Designing a nanobody against an ASCH domain protein

The target is an ASCH domain-containing protein from Thermoplasmata, or possibly one domain of it. Its sequence: MRERSVPVNFTVESLEKPLGERRVKATIRSRGYIRKHGLKPGEKIEVKYRRKRVGFAVIIKVRRMSYDDLYNPEVFQKAGFTSADELIKVVKGFFSWQWRRIKAGKQKMYFIEFRWI

The site spans strands and helices, mixing aromatic side chains with many arginines and lysines. The starting nanobody: DVQLVESGGGSVQAGGSLRLSCAASGKTSGIEAMGWFRQAPGKEREGVAAGWTKDSDTYYADSVKGRFTVSLDNAENTVYLQMNSLKPEDTALYYCAAIDENSGPENEGGQADYWGQGTQVTVSS

Predicted starting complex, target first:
């Protein structure tokens, strides 16, 4: 079995401090990203901030999520934000083309929950 | 792997029109959306317009609705951007981009998987 870590890079400026303090426990990614890397529970990831290593983590859950899930405190807090509005602003920026499709339920996002090691 | 090649940029006076083209080559069968981003000096890159290969859905930024039209030619793997009623505020480097159903960027979110080199659009008053 080949051991490797998938790089998971964060770029949002407000996440630098939460990442360094290990308070970020999840990330929201596309279906294509999940498929590209075969992401599943047990996979080791290299967590990066603007391409600089922060540390390593292990994926504990990968689940499909909807627009309404962005309002769930477990979601936005684990993603490193203090409110749904903060998270939505970020996610809308990253899914700008897809945003209306996400709001309409035509497209899903994926919640990747991880544990620091 | 997918390569995106843009063309059609240039300089035009306000009120004028330009048409951008972008052809995709390589492993194009996974492309689910193609479209355009732009970046003006000192500003963040923003989504402009996009179309989906498997339905008639489109995206337009509020600032370009009614003036810009995106279209896809699935047979040629080519996306077009017809830009009418151009304003100085439309001055930017315009990037073709594509989303692959089986790939995703390393950064957070679902920004496009493949990017062109960009084509300059300059709108003078």
């Amino acid at each position: 079995m080949r051991e490797r870590s998938v790089p998971v890079n964060f770029t949002v400026e407000s996440l630098e401090k939460p990442l360094g303090e290990r308070r970020v426990k999840a990330t929201i990614r596309s279906r294509g990203y999940i498929r590209k890397h075969g992401l599943k529970p047990g996979e080791k990831i290299e967590v990066k901030y603007r391409r600089k290593r922060v540390g390593f983590a292990v994926i504990i859950k990968v689940r499909r999520m909807s627009y309404d899930d962005l309002y769930n405190p477990e979601v936005f807090q684990k993603a490193g934000f203090t409110s749904a509005d903060e998270l939505i602003k970020v996610v809308k920026g990253f899914f700008s083309w897809q945003w209306r499709r996400i709001k309409a339920g035509k497209q899903k996002m994926y919640f990747i929950e991880f544990r620091w090691i | 792997d997918v390569q995106l090649v843009e063309s059609g940029g240039g300089s035009v006076q306000a009120g004028g029109s330009l048409r951008l083209s972008c052809a995709a080559s390589g492993k194009t069968s996974g492309i689910e959306a193609m479209g355009w981003f732009r970046q003006a000096p000192g500003k963040e890159r923003e989504g402009v317009a996009a179309g989906w290969t498997k339905d008639s859905d489109t995206y337009y930024a509020d600032s370009v609705k009614g003036r810009f039209t995106v279209s896809l030619d699935n047979a040629e793997n080519t996306v077009y951007l017809q830009m009418n009623s151009l304003k100085p505020e439309d001055t930017a480097l315009y990037y073709c981009a594509a989303i692959d159903e089986n790939s995703g960027p390393e950064n957070e979110g679902g920004q496009a998987d493949y990017w062109g080199q960009g084509t300059q659009v300059t709108v003078s008053s």

Residues are numbered sequentially along each chain, not by an antibody scheme. All structures and outcomes here are computed predictions, and none has been measured.

At the start, the binder's A33, F37, A50, W52, Y59, A97 and I99 surround target W97. Its CDR2 loop pairs with target R101 and K106, while CDR3 reaches the stretch from target N9 to V12. Each candidate is made from the best design so far and compared with it.

What happens when P105R replaces a rigid CDR3 proline with a long, positive arginine?

Result: The candidate ranks worse. The proline only grazes target Y33, and the arginine merely grazes target S30 as well, while binder E108 stops resting against target V12. The charge finds no partner and may be unwelcome on this basic surface.

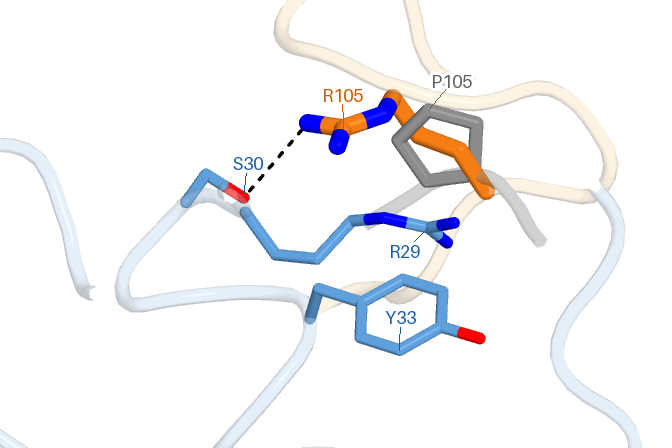
P105R, with the old side chain in gray, the new one in orange and target R29, S30 and Y33 in blue. Dashes in these pictures mark polar contacts in a single prediction; a bond that most other predictions lack is treated as absent in the text.

How does A33I/E106N fare, enlarging a CDR1 side chain and neutralizing a CDR3 acid?

Result: The predicted effect is negative. Binder I33 reaches target Q98 as well as W97, but binder I99 loses its own contact with Q98. Position 106 gives up a backbone hydrogen bond to target R29. Either substitution could be responsible.

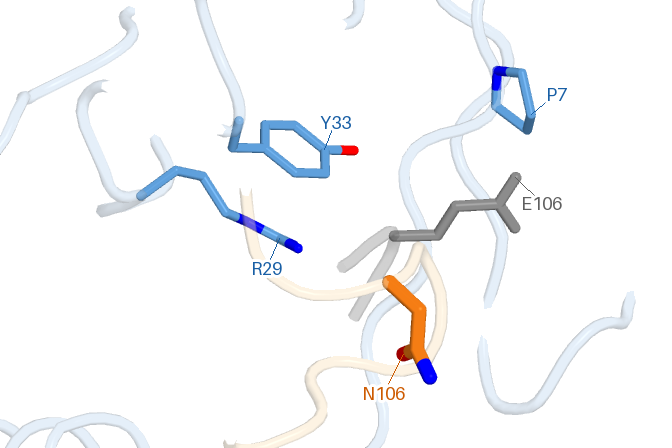
E106N beside target P7, R29 and Y33.

What about G35Y/N102W, which adds aromatic rings to CDR1 and CDR3?

Result: By the model, binding is far less likely, and the nanobody cannot be placed reliably. Binder G35 lies at the edge of target W97, where a tyrosine may not fit. Binder N102, which hydrogen-bonds to target R35, is replaced too, so the cause stays open.

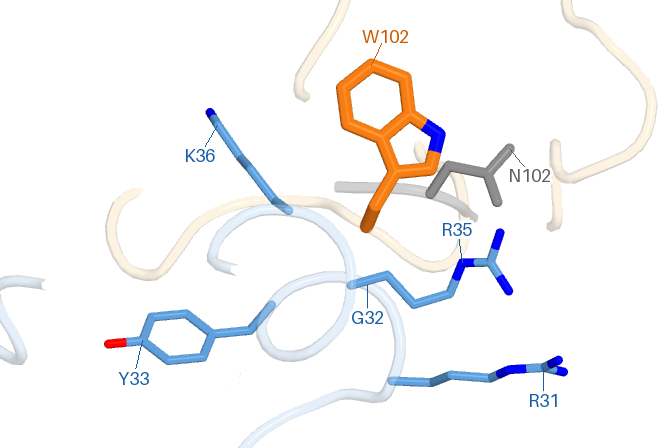
N102W with target R31, G32, Y33, R35 and K36.

Suppose D57N/E108R neutralizes a charge in CDR2 and reverses one in CDR3. What follows?

Result: It ranks far worse, with no dependable binding geometry. In the starting design, D57 forms salt bridges with target R101 and K106, and E108 lies against target F10, T11, V12 and F94. Both substitutions make the binder more positive, probably a poor match for this site.

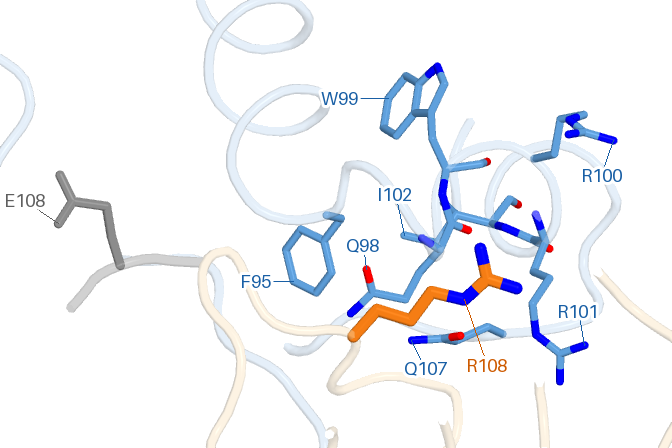
E108R, with the variant laid onto the earlier design's pose, near target F95, Q98, W99, R100 and R101.

And what does D57N do alone?

Result: The predicted effect is again strongly negative, and no convincing complex emerges. Asparagine has nearly the shape of aspartate but cannot form salt bridges with target R101 and K106, so the charge appears to be what matters. Since D57N is this damaging alone, the previous candidate says little about E108R.

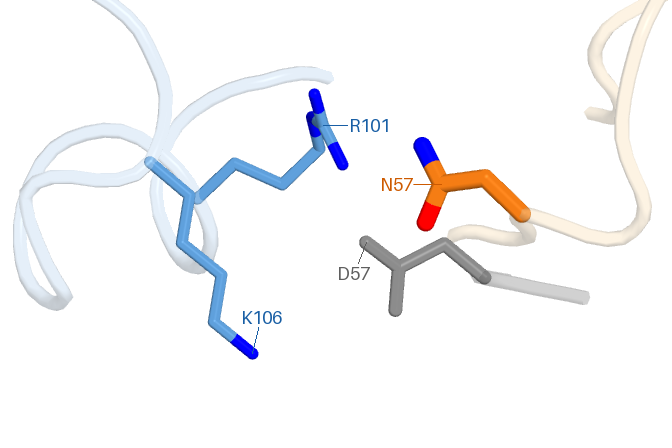
D57N with target R101 and K106.

How does CDR3 respond to the larger side chains of P105Y/G110Q?

Result: This candidate ranks far worse. The tyrosine settles against target F95, but the glutamine finds no lasting partner where glycine brushed target F94. Binder I99 loses its packing with target Q98, and binder E108 with target F10 and V12. The added bulk may unseat the loop.

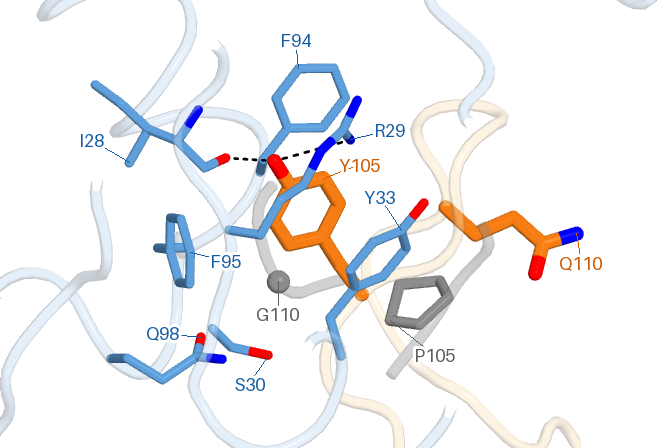
P105Y/G110Q with target R29, Y33, F94, F95 and Q98.

What comes of I99V, which trims one carbon from a CDR3 side chain?

Result: The model finds it less likely to bind. Isoleucine touches both target W97 and Q98, whereas valine reaches only W97. Although contacts also shift elsewhere, the longer side chain seems to fill this space better.

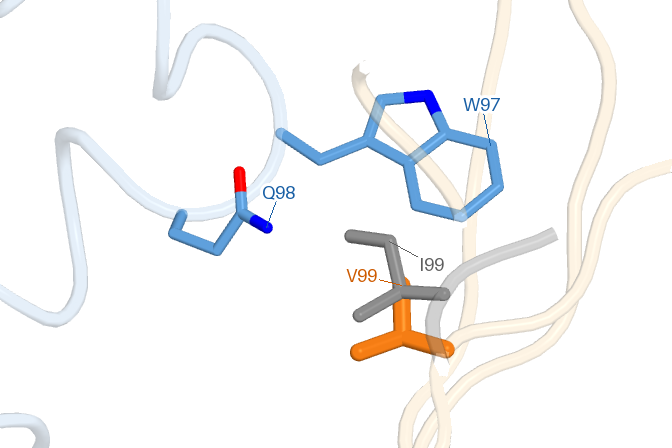
I99V beside target W97 and Q98.

What if P105S/E106D swaps the CDR3 proline for serine and shortens the neighboring acid?

Result: It ranks better and becomes the best design so far. Binder S105 makes only glancing contact. D106 keeps the backbone hydrogen bond to target R29 and adds a salt bridge with target K36, a hydrogen bond to H37, packing against P7 and backbone pairing with N9. Binder G104 gains a backbone hydrogen bond to target K36, while binder N102 loses its bond to target R35. The shorter acid appears well placed, though removing the proline may be what lets it settle there.

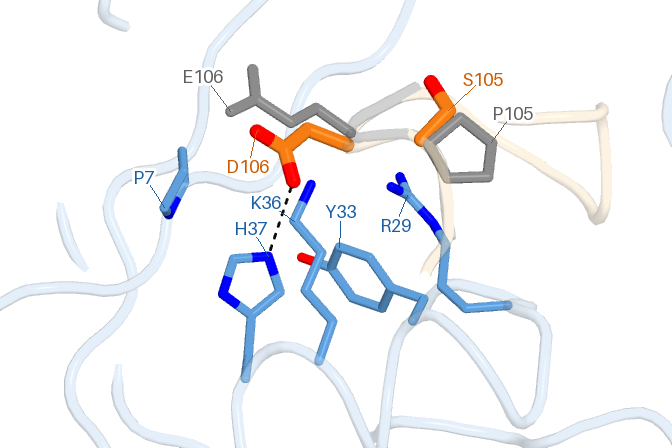
P105S/E106D among target P7, R29, Y33, K36 and H37.

With that pair carried forward, what does G35S/E108D do, adding a hydroxyl in CDR1 and shortening another CDR3 acid?

Result: The predicted effect is strongly negative, and the binder's placement becomes uncertain. Binder E108 hydrogen-bonds to the backbone of target T11 and V12, which aspartate may be too short to reach. Alternatively, serine may crowd target W97.

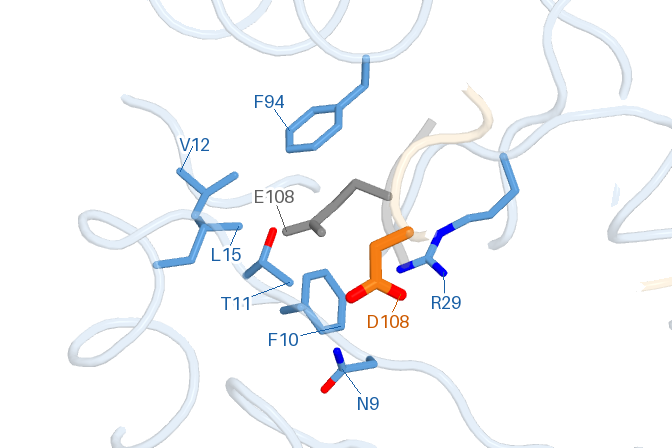
E108D, with the variant laid onto the earlier design's pose, near target F10, T11, V12 and F94.

How does N102E fare, turning a CDR3 amide into an acid?

Result: It ranks worse. The asparagine only skims target G32, R35 and K36, while glutamate forms salt bridges with target R31 and R35. Binder D106, however, loses its contacts with target P7, N9 and R29. The new bridges may pull the loop away from a more valuable arrangement.

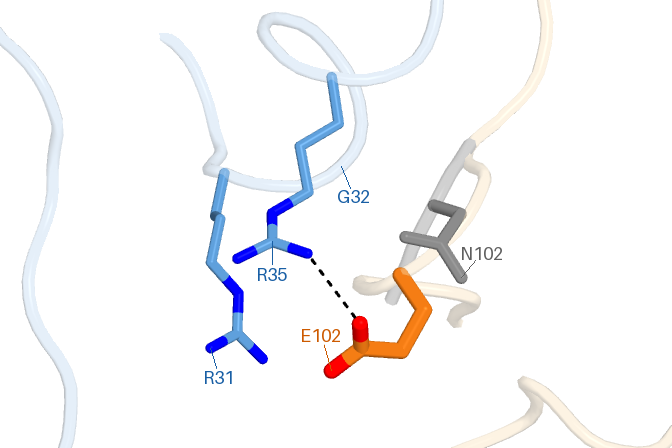
N102E with target R31, G32 and R35.

What does S103F bring, with an aromatic ring one position further along?

Result: The ranking is essentially unchanged, and serine stays. Phenylalanine leans on target K36, and the backbone hydrogen bond to target G32 passes from binder position 103 to G104. The loop seems to tolerate the ring without profiting from it.

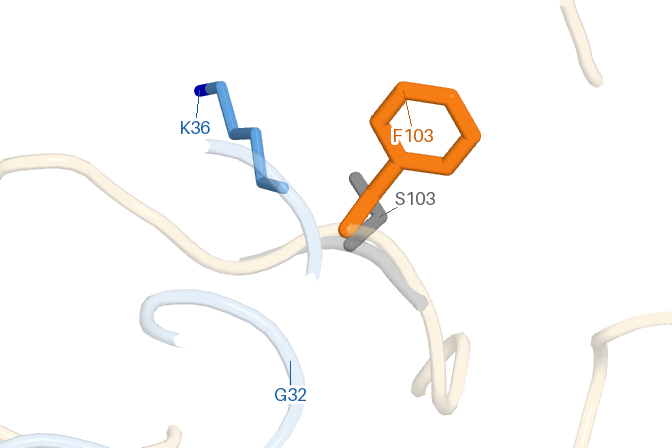
S103F beside target G32 and K36.

What happens when D55N/D57N turns two CDR2 acids into amides?

Result: The model makes binding far less likely and settles on no trustworthy pose. In the best design so far, both aspartates form salt bridges with target R101 and K106. The outcome agrees with D57N alone, so the separate worth of D55 is unknown.

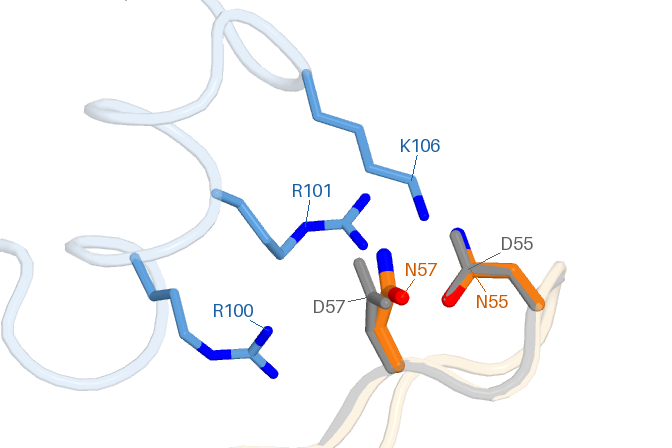
D55N/D57N, with the variant laid onto the earlier design's pose, near target R100, R101 and K106.

How about A50Y, exchanging a methyl group in CDR2 for a ring?

Result: The candidate ranks far worse. Tyrosine touches target W97 as alanine does, but the nanobody shifts. Binder W52 loses target Q98, and binder Y59 loses target S96. The small alanine probably leaves the room that the target's tryptophan needs.

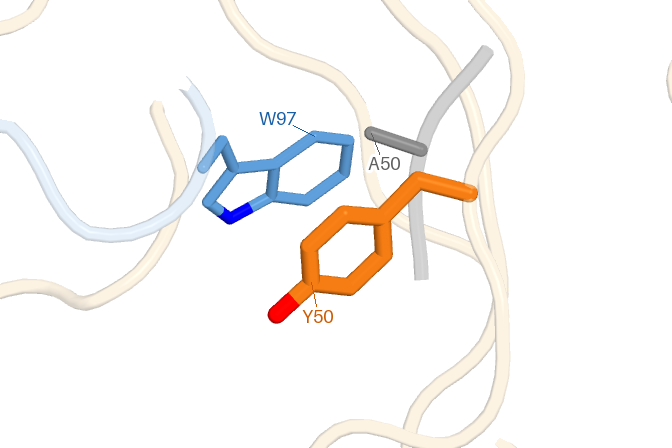
A50Y beside target W97.

What does S105T/Q111K do, adding a branch and a positive charge to CDR3?

Result: Its predicted effect is strongly negative. Lysine stays against target F94 but lacks the glutamine's hydrogen bonds to the backbone of target G93 and F94. Threonine, like serine, makes only light contact, and nearby binder G104 and D106 lose contacts with target K36 and P7, respectively. Either substitution may disturb the loop.

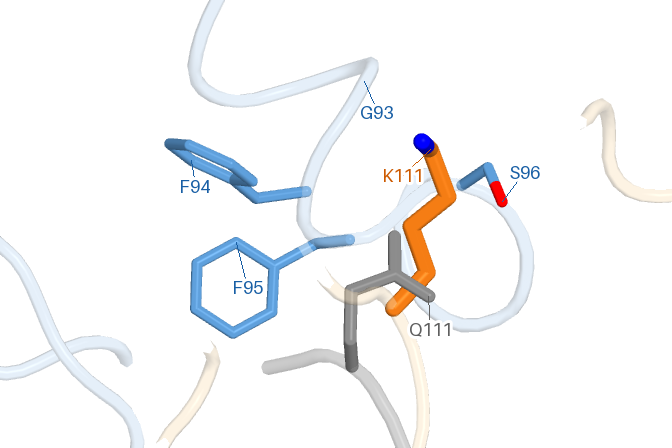
Q111K with target G93, F94, F95 and S96.

What if G104S/G109Y gives side chains to two CDR3 glycines?

Result: It ranks far worse. Tyrosine lies against target T11 and F94, but the glycines' backbone hydrogen bonds to target K36 and I28 disappear. Binder D106 also lets go of target P7, N9 and R29. One or both glycines may permit a close approach that larger residues obstruct.

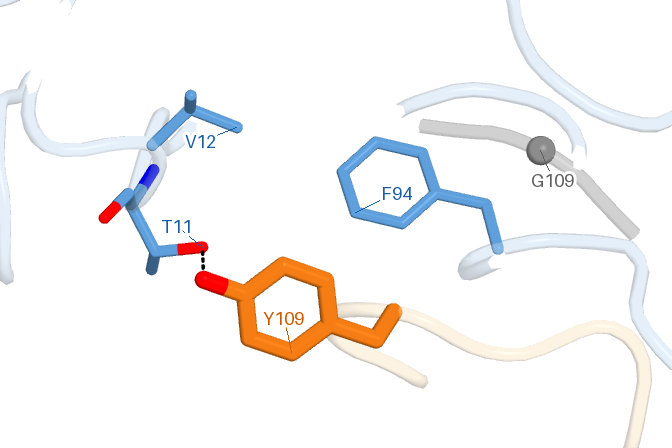
G109Y, with the old binder laid onto the new pose, near target T11, V12 and F94.

And G110A, which puts a methyl group on the next glycine?

Result: By the model it is more likely to bind, and the substitution is kept. The glycine's backbone hydrogen bonds to target F94 and Q98 vanish, and alanine has no consistent partner. Elsewhere, binder N102 regains its bond to target R35, and binder D57 and N107 gain packing against target R101 and N9, respectively. Local contacts do not explain the gain; alanine may steady the loop.

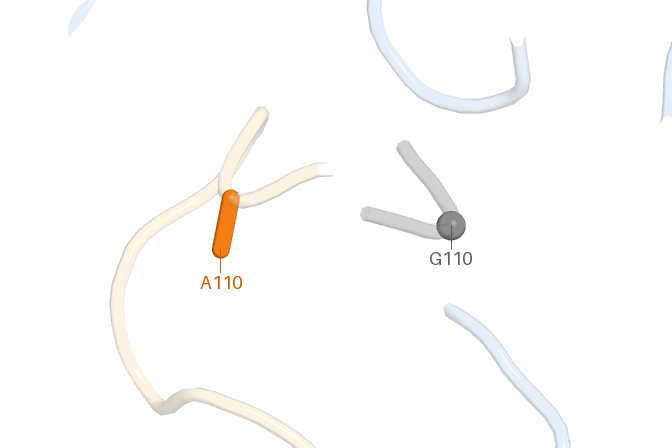
G110A, with the old binder laid onto the new pose.

What comes of K54R/N107D, exchanging one basic residue for another in CDR2 and adding an acid to CDR3?

Result: The predicted effect is positive, and both substitutions are kept. Neither residue at position 54 engages the target consistently. Binder D107 retains its contacts with target N9 and adds packing against target T11 and a salt bridge with R51. Binder E108 trades hydrogen bonds to the backbone of target T11 and V12 for contacts with target T27 and R29. The new acid is the likelier contributor, but no candidate isolates it.

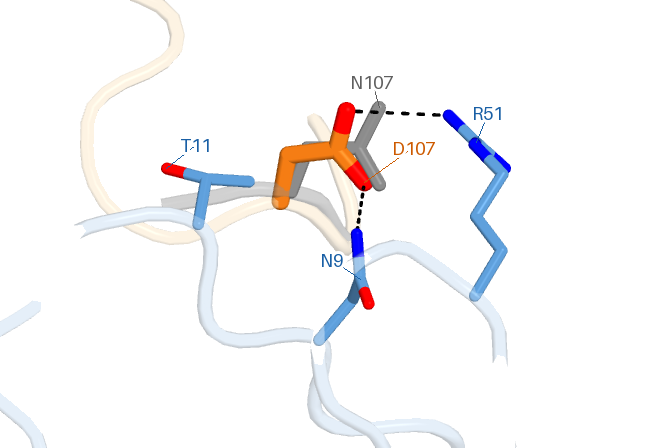
N107D with target N9, T11 and R51.

The best design overall carries K54R/P105S/E106D/N107D/G110A. It ranks far better than the start, and its interface is predicted with confidence. Its sequence: DVQLVESGGGSVQAGGSLRLSCAASGKTSGIEAMGWFRQAPGKEREGVAAGWTRDSDTYYADSVKGRFTVSLDNAENTVYLQMNSLKPEDTALYYCAAIDENSGSDDEGAQADYWGQGTQVTVSS

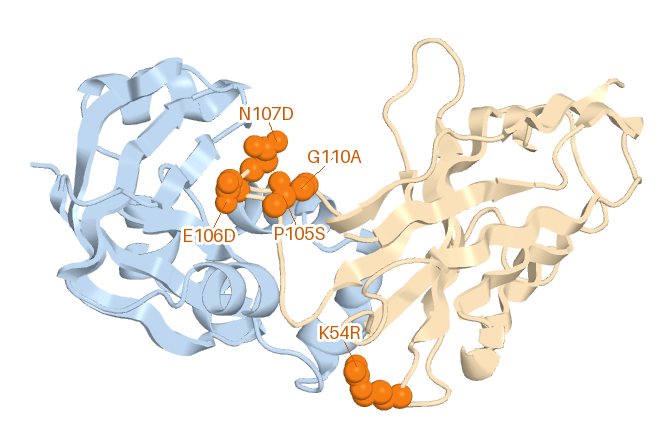
The whole final complex, with the target in pale blue, the binder in pale orange and the side chains that differ from the start as orange spheres.

What, then, does this target want? The predictions favor a hydrophobic pocket around target W97, built from the binder's aromatic F37, W52 and Y59, its small A33, A50 and A97, and an isoleucine at 99. They also favor well-placed acids: binder D55 and especially D57 facing target R101, D106 at target K36, and D107 at target R51. In CDR3, the favored design keeps glutamate at 108 against target F10 and F94, glutamine at 111 to bond with the target's backbone, and small residues at 104, 105, 109 and 110, though most of that evidence comes from paired substitutions.

The predictions argue against neutralizing binder D57, putting a ring at 50, shortening I99 or adding positive charge to CDR3. Even a new salt bridge can come with a worse ranking, as N102E shows, so any added contact should be weighed against what the rest of the loop gives up.